A tyrosine on one of the target's helices marked this site, with small and aliphatic side chains on one flank and acidic ones on the other. The target was the HTH HARE-type domain of the probable DNA-directed RNA polymerase subunit delta from Lactococcus lactis subsp. cremoris, and the binder was an antibody Fv.

Target: LSMIEVAHALLEQNGKEMQFSEIIRAIQDYLEKSDDEIKASISSFYTEINTDGSFIPLGNNVWALRSW

Starting design: VH: EVQLLESGGGLVQPGGSLRLSCAASGFTSSLDEDSWVRQAPGKGLEWVSSILRIKGPIYYADSVKGRFTISRDNSKNTLYLQMNSLRAEDTAVYYCARSLYIISGGAHGLAVWGQGTTVTVSS VL: QAVLTQPASLSASPGASASLTCTLRSGISVGSYYIYWYQQKPGSPPQYLLRYHSDSSKQQGSGVPSRFSGSKDASANAGILLISGLQSEDEADYYCMIRHDDVYVFGGGTKLTVL

The two are predicted to dock like this:
């Protein structure tokens, strides 16, 4: 499972927007990544969520699904 | 509230087949993971197989690979375990369990368990 | 070499504390793992107690009393389940579990007796 796939599922489950920090923490817990592993992945994941097309930023680093 | 109920256990001869079912009620999420865990009489817990709802990766314990098949019917909210080429060492109570991820709670890792169904493999 | 090792039995007095250990084999480090704990009473399915990775990454199972807590002992390469204020209903089998190489692995279980 990729981080972007988990992010999509997290937003679907939550049913409303999430802070990026909340998304990252939930991904870490779900995939059981160490603190070092999640730190190493944040920059590339941030790029991916911005370019994926399924996600829309709502300002103040709050994210939603475009399908909403 | 998620509830799980196993069925399909029974007595079967070595080499036989049996299909276990796990009926689920309550909410399901694409983050859920469904598992079978067994417990031989007087022994500890042994994980058997899991299926992730996202993209459906399937995993098996080495002891059952090639003999057991996990599957899920989402329209019936039911998990299955098809068990073939059964051996005496497969005798156990079989539990279904579900990993539930709740965002602010972080809960997962086989959080909900059924009551179990007993499989006995004996001549 | 078992991935997780638990002592077979442990006894403790009512009102005291019990510290149940779950030792990871050499070659893997407890610091990298999320440790799950389950309670099982005779004739019943296991019940999820809690998960522990760090003090900032832990989760208590629904309805599980706060006297159950998780920790790690890095020098022993072990996860710890602490049960304080022991009650007679705490007498049960306790299992640890981790996700290792994409599969779940259980420890052998510890039978806790409350004398």

Every structure and effect on binding here was a computed estimate, plausible but never measured. Binder residues carry H: or L: for the heavy or light chain, target residues have no prefix, and numbering is sequential along each chain.

Step 1 made H:K55R + H:Y101F + H:I103V in the starting design. H:K55 had no stable partner, H:Y101 lay against L10, A26 and Y30, and H:I103 against L10, N14 and M18. With these changes, predicted binding went up, and the variant became the current lead. H:R55 formed a salt bridge with E5, H:F101 added contact with D29, and H:V103 traded some packing for a backbone hydrogen bond to Q13. Arginine's reach may have helped, though its share was not isolated.

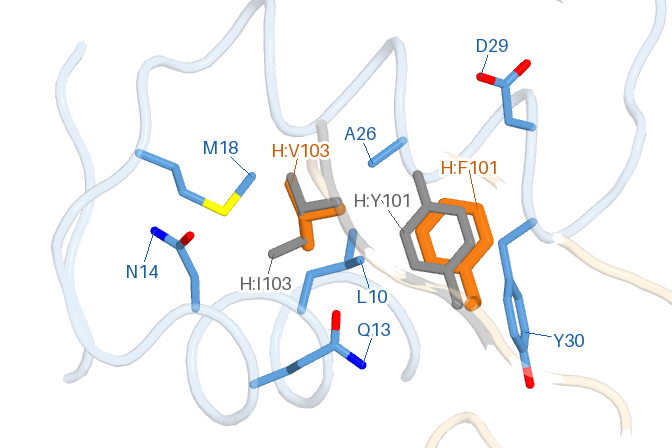
H:Y101F and H:I103V near L10, Q13, M18 and Y30, with old side chains gray, new ones orange and target residues blue. Dashes in these pictures mark polar contacts in a single prediction; the text follows the consensus of the predictions, so the two can differ.

Step 2 tried H:L31I + H:F101R + L:R51E. Both heavy-chain residues rested on L10 and Y30, while L:R51 grazed D29. The variant was predicted to bind far less avidly than the current lead. It could not be placed reliably on the target, perhaps because it brought a charge to a hydrophobic patch and an acid near D29.

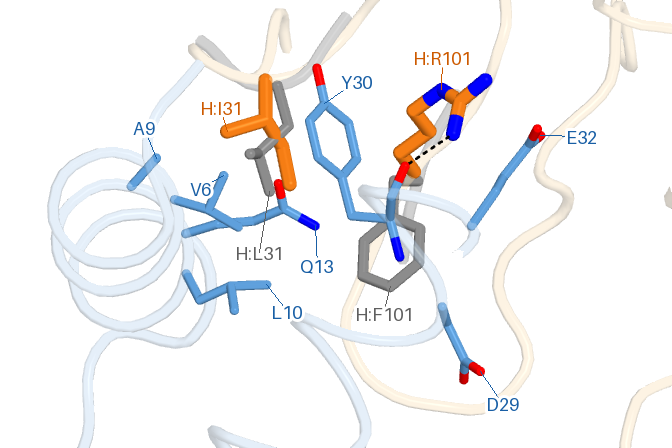
H:L31I and H:F101R with A9, L10, Q13 and Y30.

Step 3 combined H:S30M + H:H108Y + L:Y34H + L:S56Q. H:H108 had touched Y30 and E32, L:Y34 had hydrogen-bonded to D29, and both serines were peripheral. In the model, the variant performed worse than the current lead. H:Y108 lost contact, L:H34 kept only E32, and the H:R55–E5 and L:Y36–E32 links vanished, suggesting a looser hold on the acidic residues.

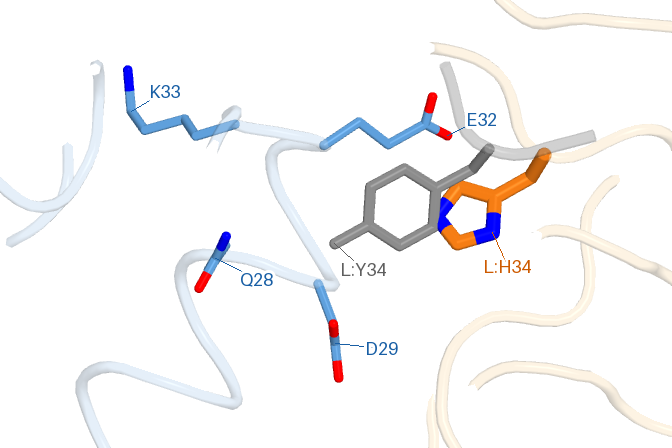
L:Y34H beside Q28, D29, E32 and K33.

Step 4 made H:V103H + H:H108K + L:Y34N, replacing residues that met Q13 and M18, Y30 and E32, and D29 and E32, respectively. With these changes, expected binding fell sharply. No dependable pose emerged, so the loss of hydrophobic and aromatic packing was only a possible cause.

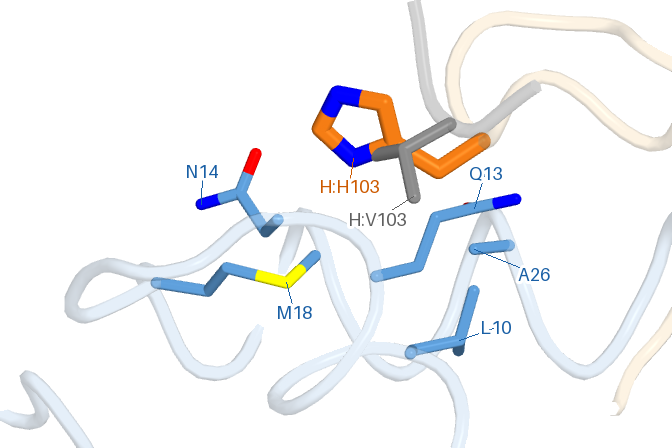
H:V103H among L10, Q13, N14 and M18.

Step 5 tried H:S29E + H:R55H + H:F101V + L:R99K. H:S29 had bonded to Q13, H:R55 had paired with E5, H:F101 had spanned L10, A26, D29 and Y30, and L:R99 had brushed E32. The variant was expected to bind slightly less avidly than the current lead. H:V101 kept only Y30 of that packing, and H:H55 offered E5 a hydrogen bond. New contacts from H:V103 and H:H108 may have softened the loss.

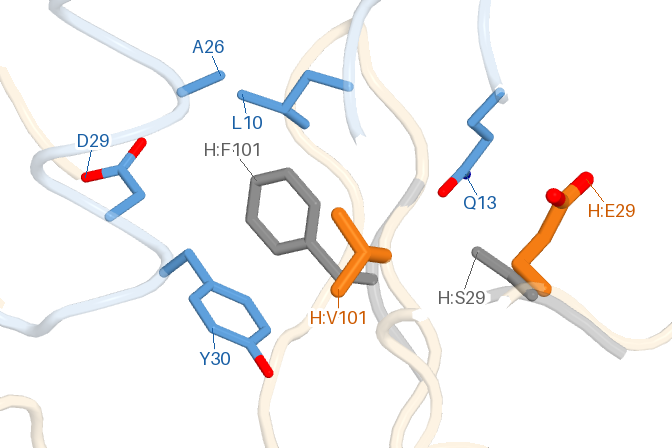
H:F101V and H:S29E with L10, Q13, A26 and Y30.

Step 6 introduced H:E33A + H:I54L + H:S104T, all at positions without persistent contact. The variant's modelled performance was better than the current lead's, and it was carried forward. H:L54 settled against L1, V6 and A9, and H:P57 reached L1. Leucine, branching farther from the backbone, probably suited this nonpolar surface, although the other changes could have acted indirectly.

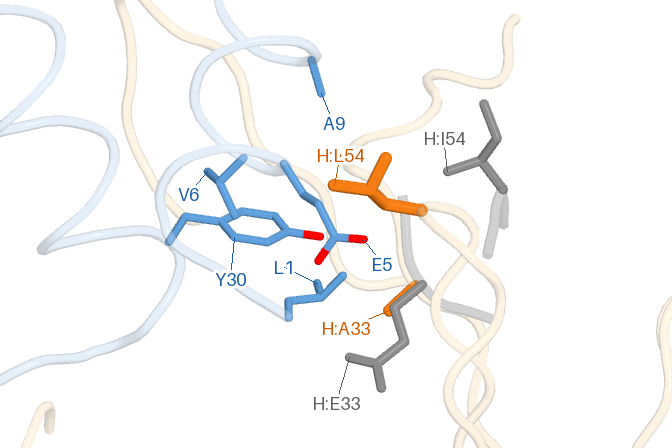
H:I54L and H:E33A with L1, V6, A9 and Y30.

Step 7 made H:A107V + L:H53Q + L:V103R. H:A107 had skimmed D29, L:H53 had skimmed Q28 and D35, and L:V103 had no partner. Once these were applied, predicted binding went down. L:R51 gained a salt bridge to D29, but H:V103 lost its L10 contact and Q13 bond, and H:P57 left L1, hinting at a shifted fit.

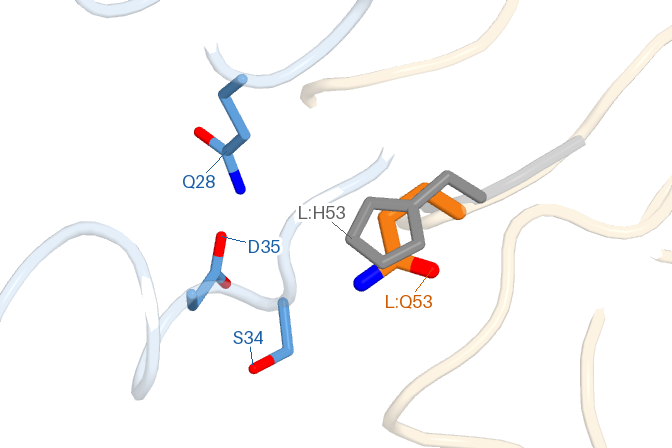
L:H53Q near Q28, S34 and D35.

Step 8 combined H:S30T + H:R53L + H:L100V + H:A111S. Only H:S30 had reached the target, lightly, at A9, E12 and Y30. The variant was predicted to bind slightly more avidly than the current lead and replaced it. The contacts hardly moved and did not explain the gain.

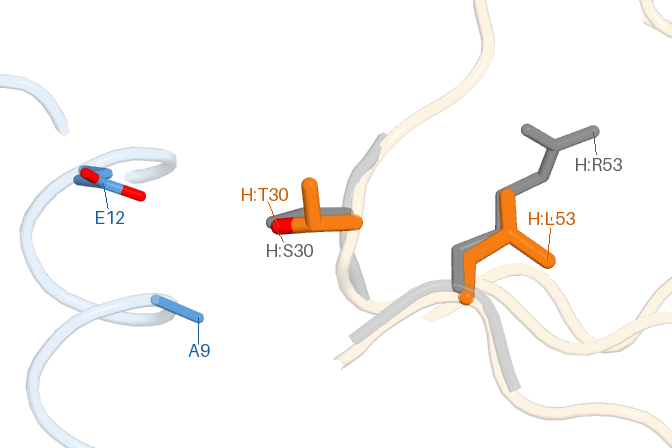
H:S30T and H:R53L with A9 and E12.

Step 9 tried H:T30S + H:F101Y + L:Y34F + L:S57N. H:T30 was marginal, H:F101 covered the patch around L10 and Y30, and both light-chain residues hydrogen-bonded to D29. In the prediction, the variant performed on par with the current lead, which was retained. H:Y101 bonded to the A26 backbone, L:N57 added R25, and L:F34 packed without hydrogen bonds. Gains and losses may have cancelled.

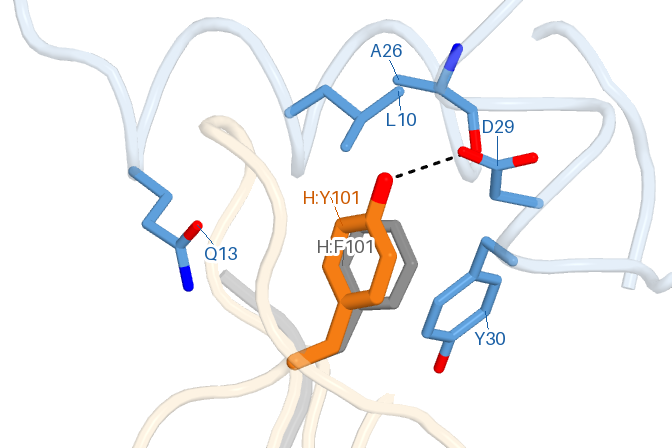
H:F101Y among L10, Q13, A26, D29 and Y30.

Step 10 made H:L54I + H:R55K + L:Y34F. H:L54 had covered L1, V6 and A9, H:R55 had paired with E5, and L:Y34 had bonded to D29 and the Q28 backbone. With these changes, computed binding dropped. H:I54 kept only L1, H:K55 disengaged, and L:F34 lacked the hydroxyl for those bonds. Individually conservative changes apparently added up.

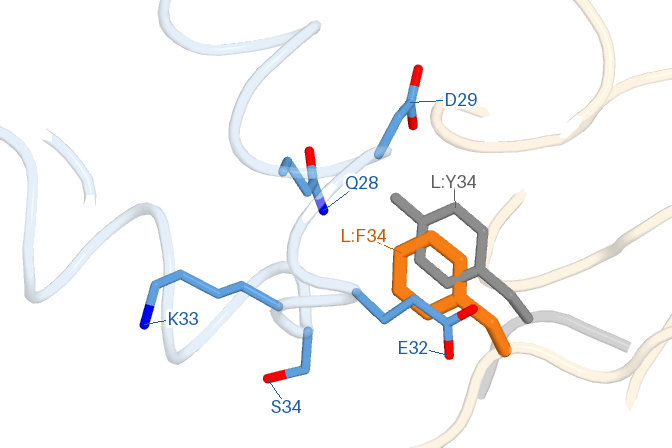
L:Y34F beside Q28, D29, E32 and K33.

Step 11 introduced L:S32M + L:Y36R + L:R99I. L:S32 had grazed S34, while L:Y36 and L:R99 lay against E32, the tyrosine also hydrogen-bonding to it. The variant was expected to bind far less avidly than the current lead. L:R36 formed a salt bridge with E32, but L:Y34 lost its D29 bond and H:V103 left L10. Charge pairing seemingly could not repay the disturbed fit.

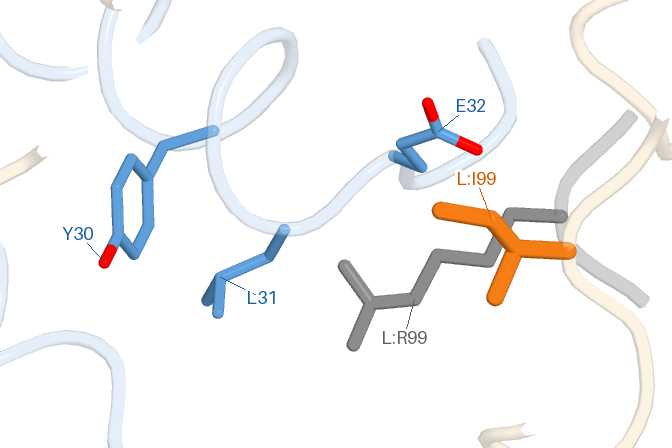
L:R99I near the target's Y30, L31 and E32.

Step 12 combined H:S99G + H:G105R + H:A107V, at CDR-H3 positions with no lasting contact. In the model, the variant outperformed the current lead and took its place. H:V107 merely brushed D29, but H:V103 gained packing with N14, and H:H108 with Y30. The changes may have helped the loop present its existing contact residues.

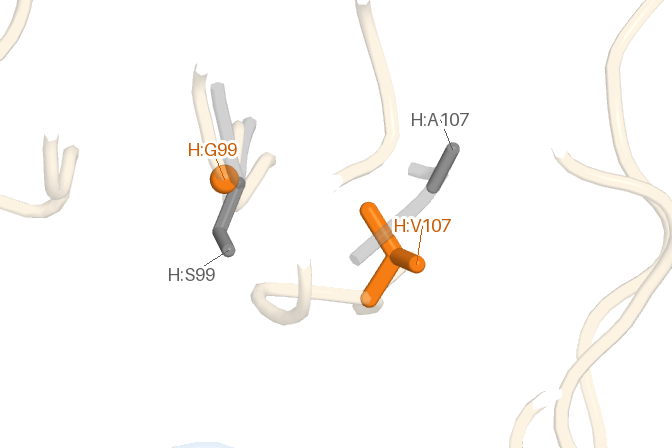
H:A107V and H:S99G, with no target residue close enough to be drawn.

Step 13 made H:V100I + H:H108G + L:H53Q. H:H108 had pressed against Y30 and hydrogen-bonded to it, whereas the others made little or no contact. With these applied, predicted binding declined. H:G108 had no side chain to offer Y30, a likely contributor alongside greater loop flexibility.

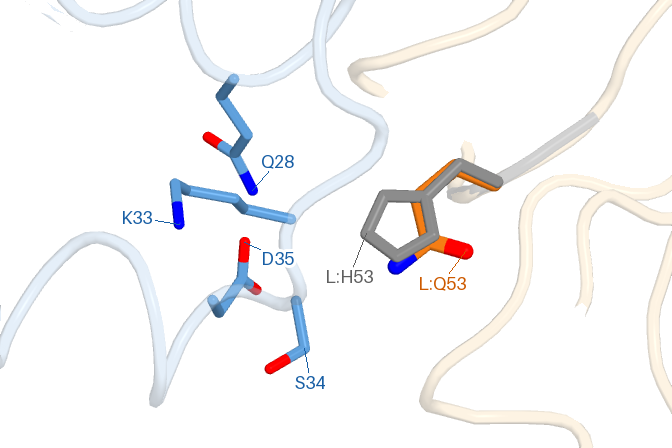
L:H53Q with Q28, K33, S34 and D35.

Step 14 tried H:L31I + H:L54Y + L:H53L. H:L31 had lain on A9, L10, Q13 and Y30, H:L54 on L1, E5, V6 and A9, and L:H53 at the rim. The variant was predicted to bind much less avidly than the current lead. H:I31 kept most contacts, but H:Y54 held none and H:R55 lost E5. Tyrosine was probably too bulky for that spot.

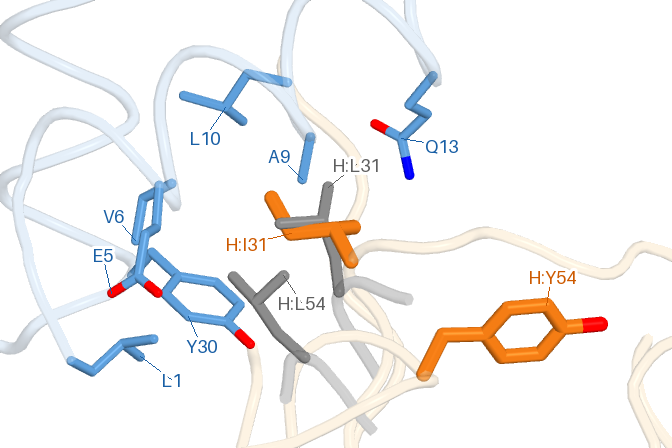
H:L31I and H:L54Y with L1, E5, A9, L10 and Y30.

Step 15 introduced H:R55N + L:Y34R + L:S57Y. H:R55 had paired with E5, and both light-chain residues had bonded to D29. The variant's computed performance was far worse than the current lead's. H:N55 made only a hydrogen bond to E5. L:R34 formed salt bridges with D29 and E32, yet packing elsewhere on A26, Y30 and E32 was lost, which presumably helped outweigh them.

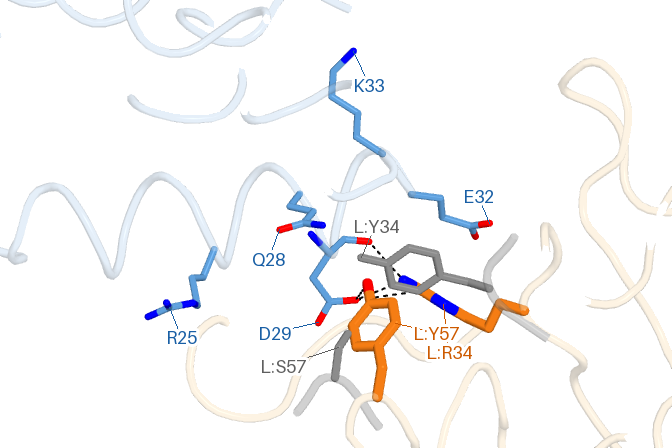
L:Y34R and L:S57Y near R25, Q28, D29 and E32.

Step 16 made H:L54H + H:R55K + H:P57W, in the stretch covering L1, E5, V6 and A9. With these changes, modelled binding went down. H:K55 preserved the salt bridge, but H:H54 kept only L1, H:W57 scarcely reached it, and H:L31 lost L10 and Q13. Polar or bulky rings seemed a poor match for this surface.

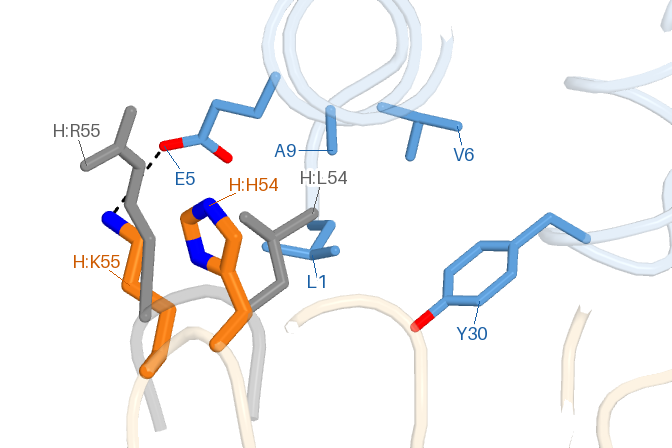
H:L54H and H:R55K beside L1, E5, V6 and A9.

Step 17 combined H:L54I + H:R55K + H:F101Y. H:L54 and H:R55 had covered that same surface, and H:F101 had met L10, A26, D29 and Y30. The variant was expected to bind slightly less avidly than the current lead. H:K55 held E5 and H:Y101 added hydrogen bonds, but H:I54 lost E5 and V6, and H:V103 lost N14 and M18. Thinner packing may have tipped the balance.

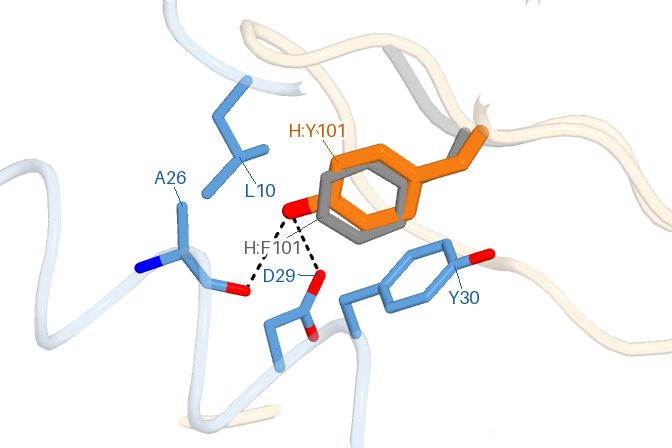
H:F101Y with L10, A26, D29 and Y30.

The best design overall came from step 12 and carried the changes of steps 1, 6, 8 and 12, all in the heavy chain. It was predicted to bind far better than the start, with a confidently modelled interface.

Final design: VH: EVQLLESGGGLVQPGGSLRLSCAASGFTSTLDADSWVRQAPGKGLEWVSSILLLRGPIYYADSVKGRFTISRDNSKNTLYLQMNSLRAEDTAVYYCARGVFIVTRGVHGLSVWGQGTTVTVSS VL: QAVLTQPASLSASPGASASLTCTLRSGISVGSYYIYWYQQKPGSPPQYLLRYHSDSSKQQGSGVPSRFSGSKDASANAGILLISGLQSEDEADYYCMIRHDDVYVFGGGTKLTVL

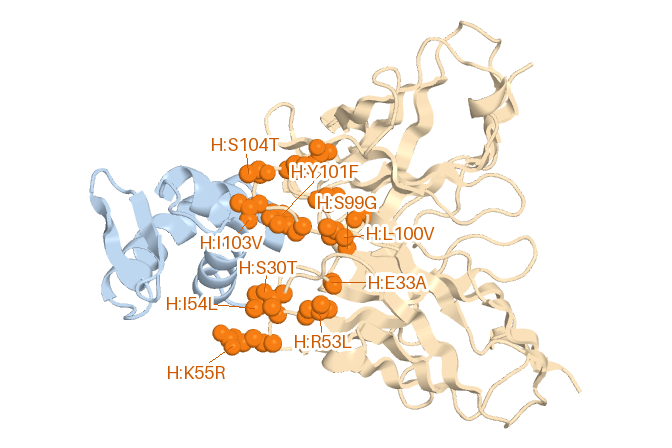
The whole final complex, with the target pale blue, the binder pale orange and side chains that differ from the start as orange spheres.

The predictions favored a binder that surrounded Y30 and L10 with leucine at H:31, an aromatic ring at H:101 and histidine at H:108, while H:S29 and a compact H:V103 held Q13. They preferred leucine at H:54 over L1, V6 and A9, and a positive residue at H:55 for E5, where arginine was kept and lysine paired only sometimes. On the acidic flank, they favored tyrosines at L:34 and L:36, with L:S57 bonding to D29. Phenylalanine at L:34 and tyrosine at H:101 were tolerated in one combination.

The predictions argued against arginine at H:101, L:34 or L:36, even where it made salt bridges, and against rings at H:54 or replacing H:H108. Since every change arrived with others, these preferences remained inferences from combinations.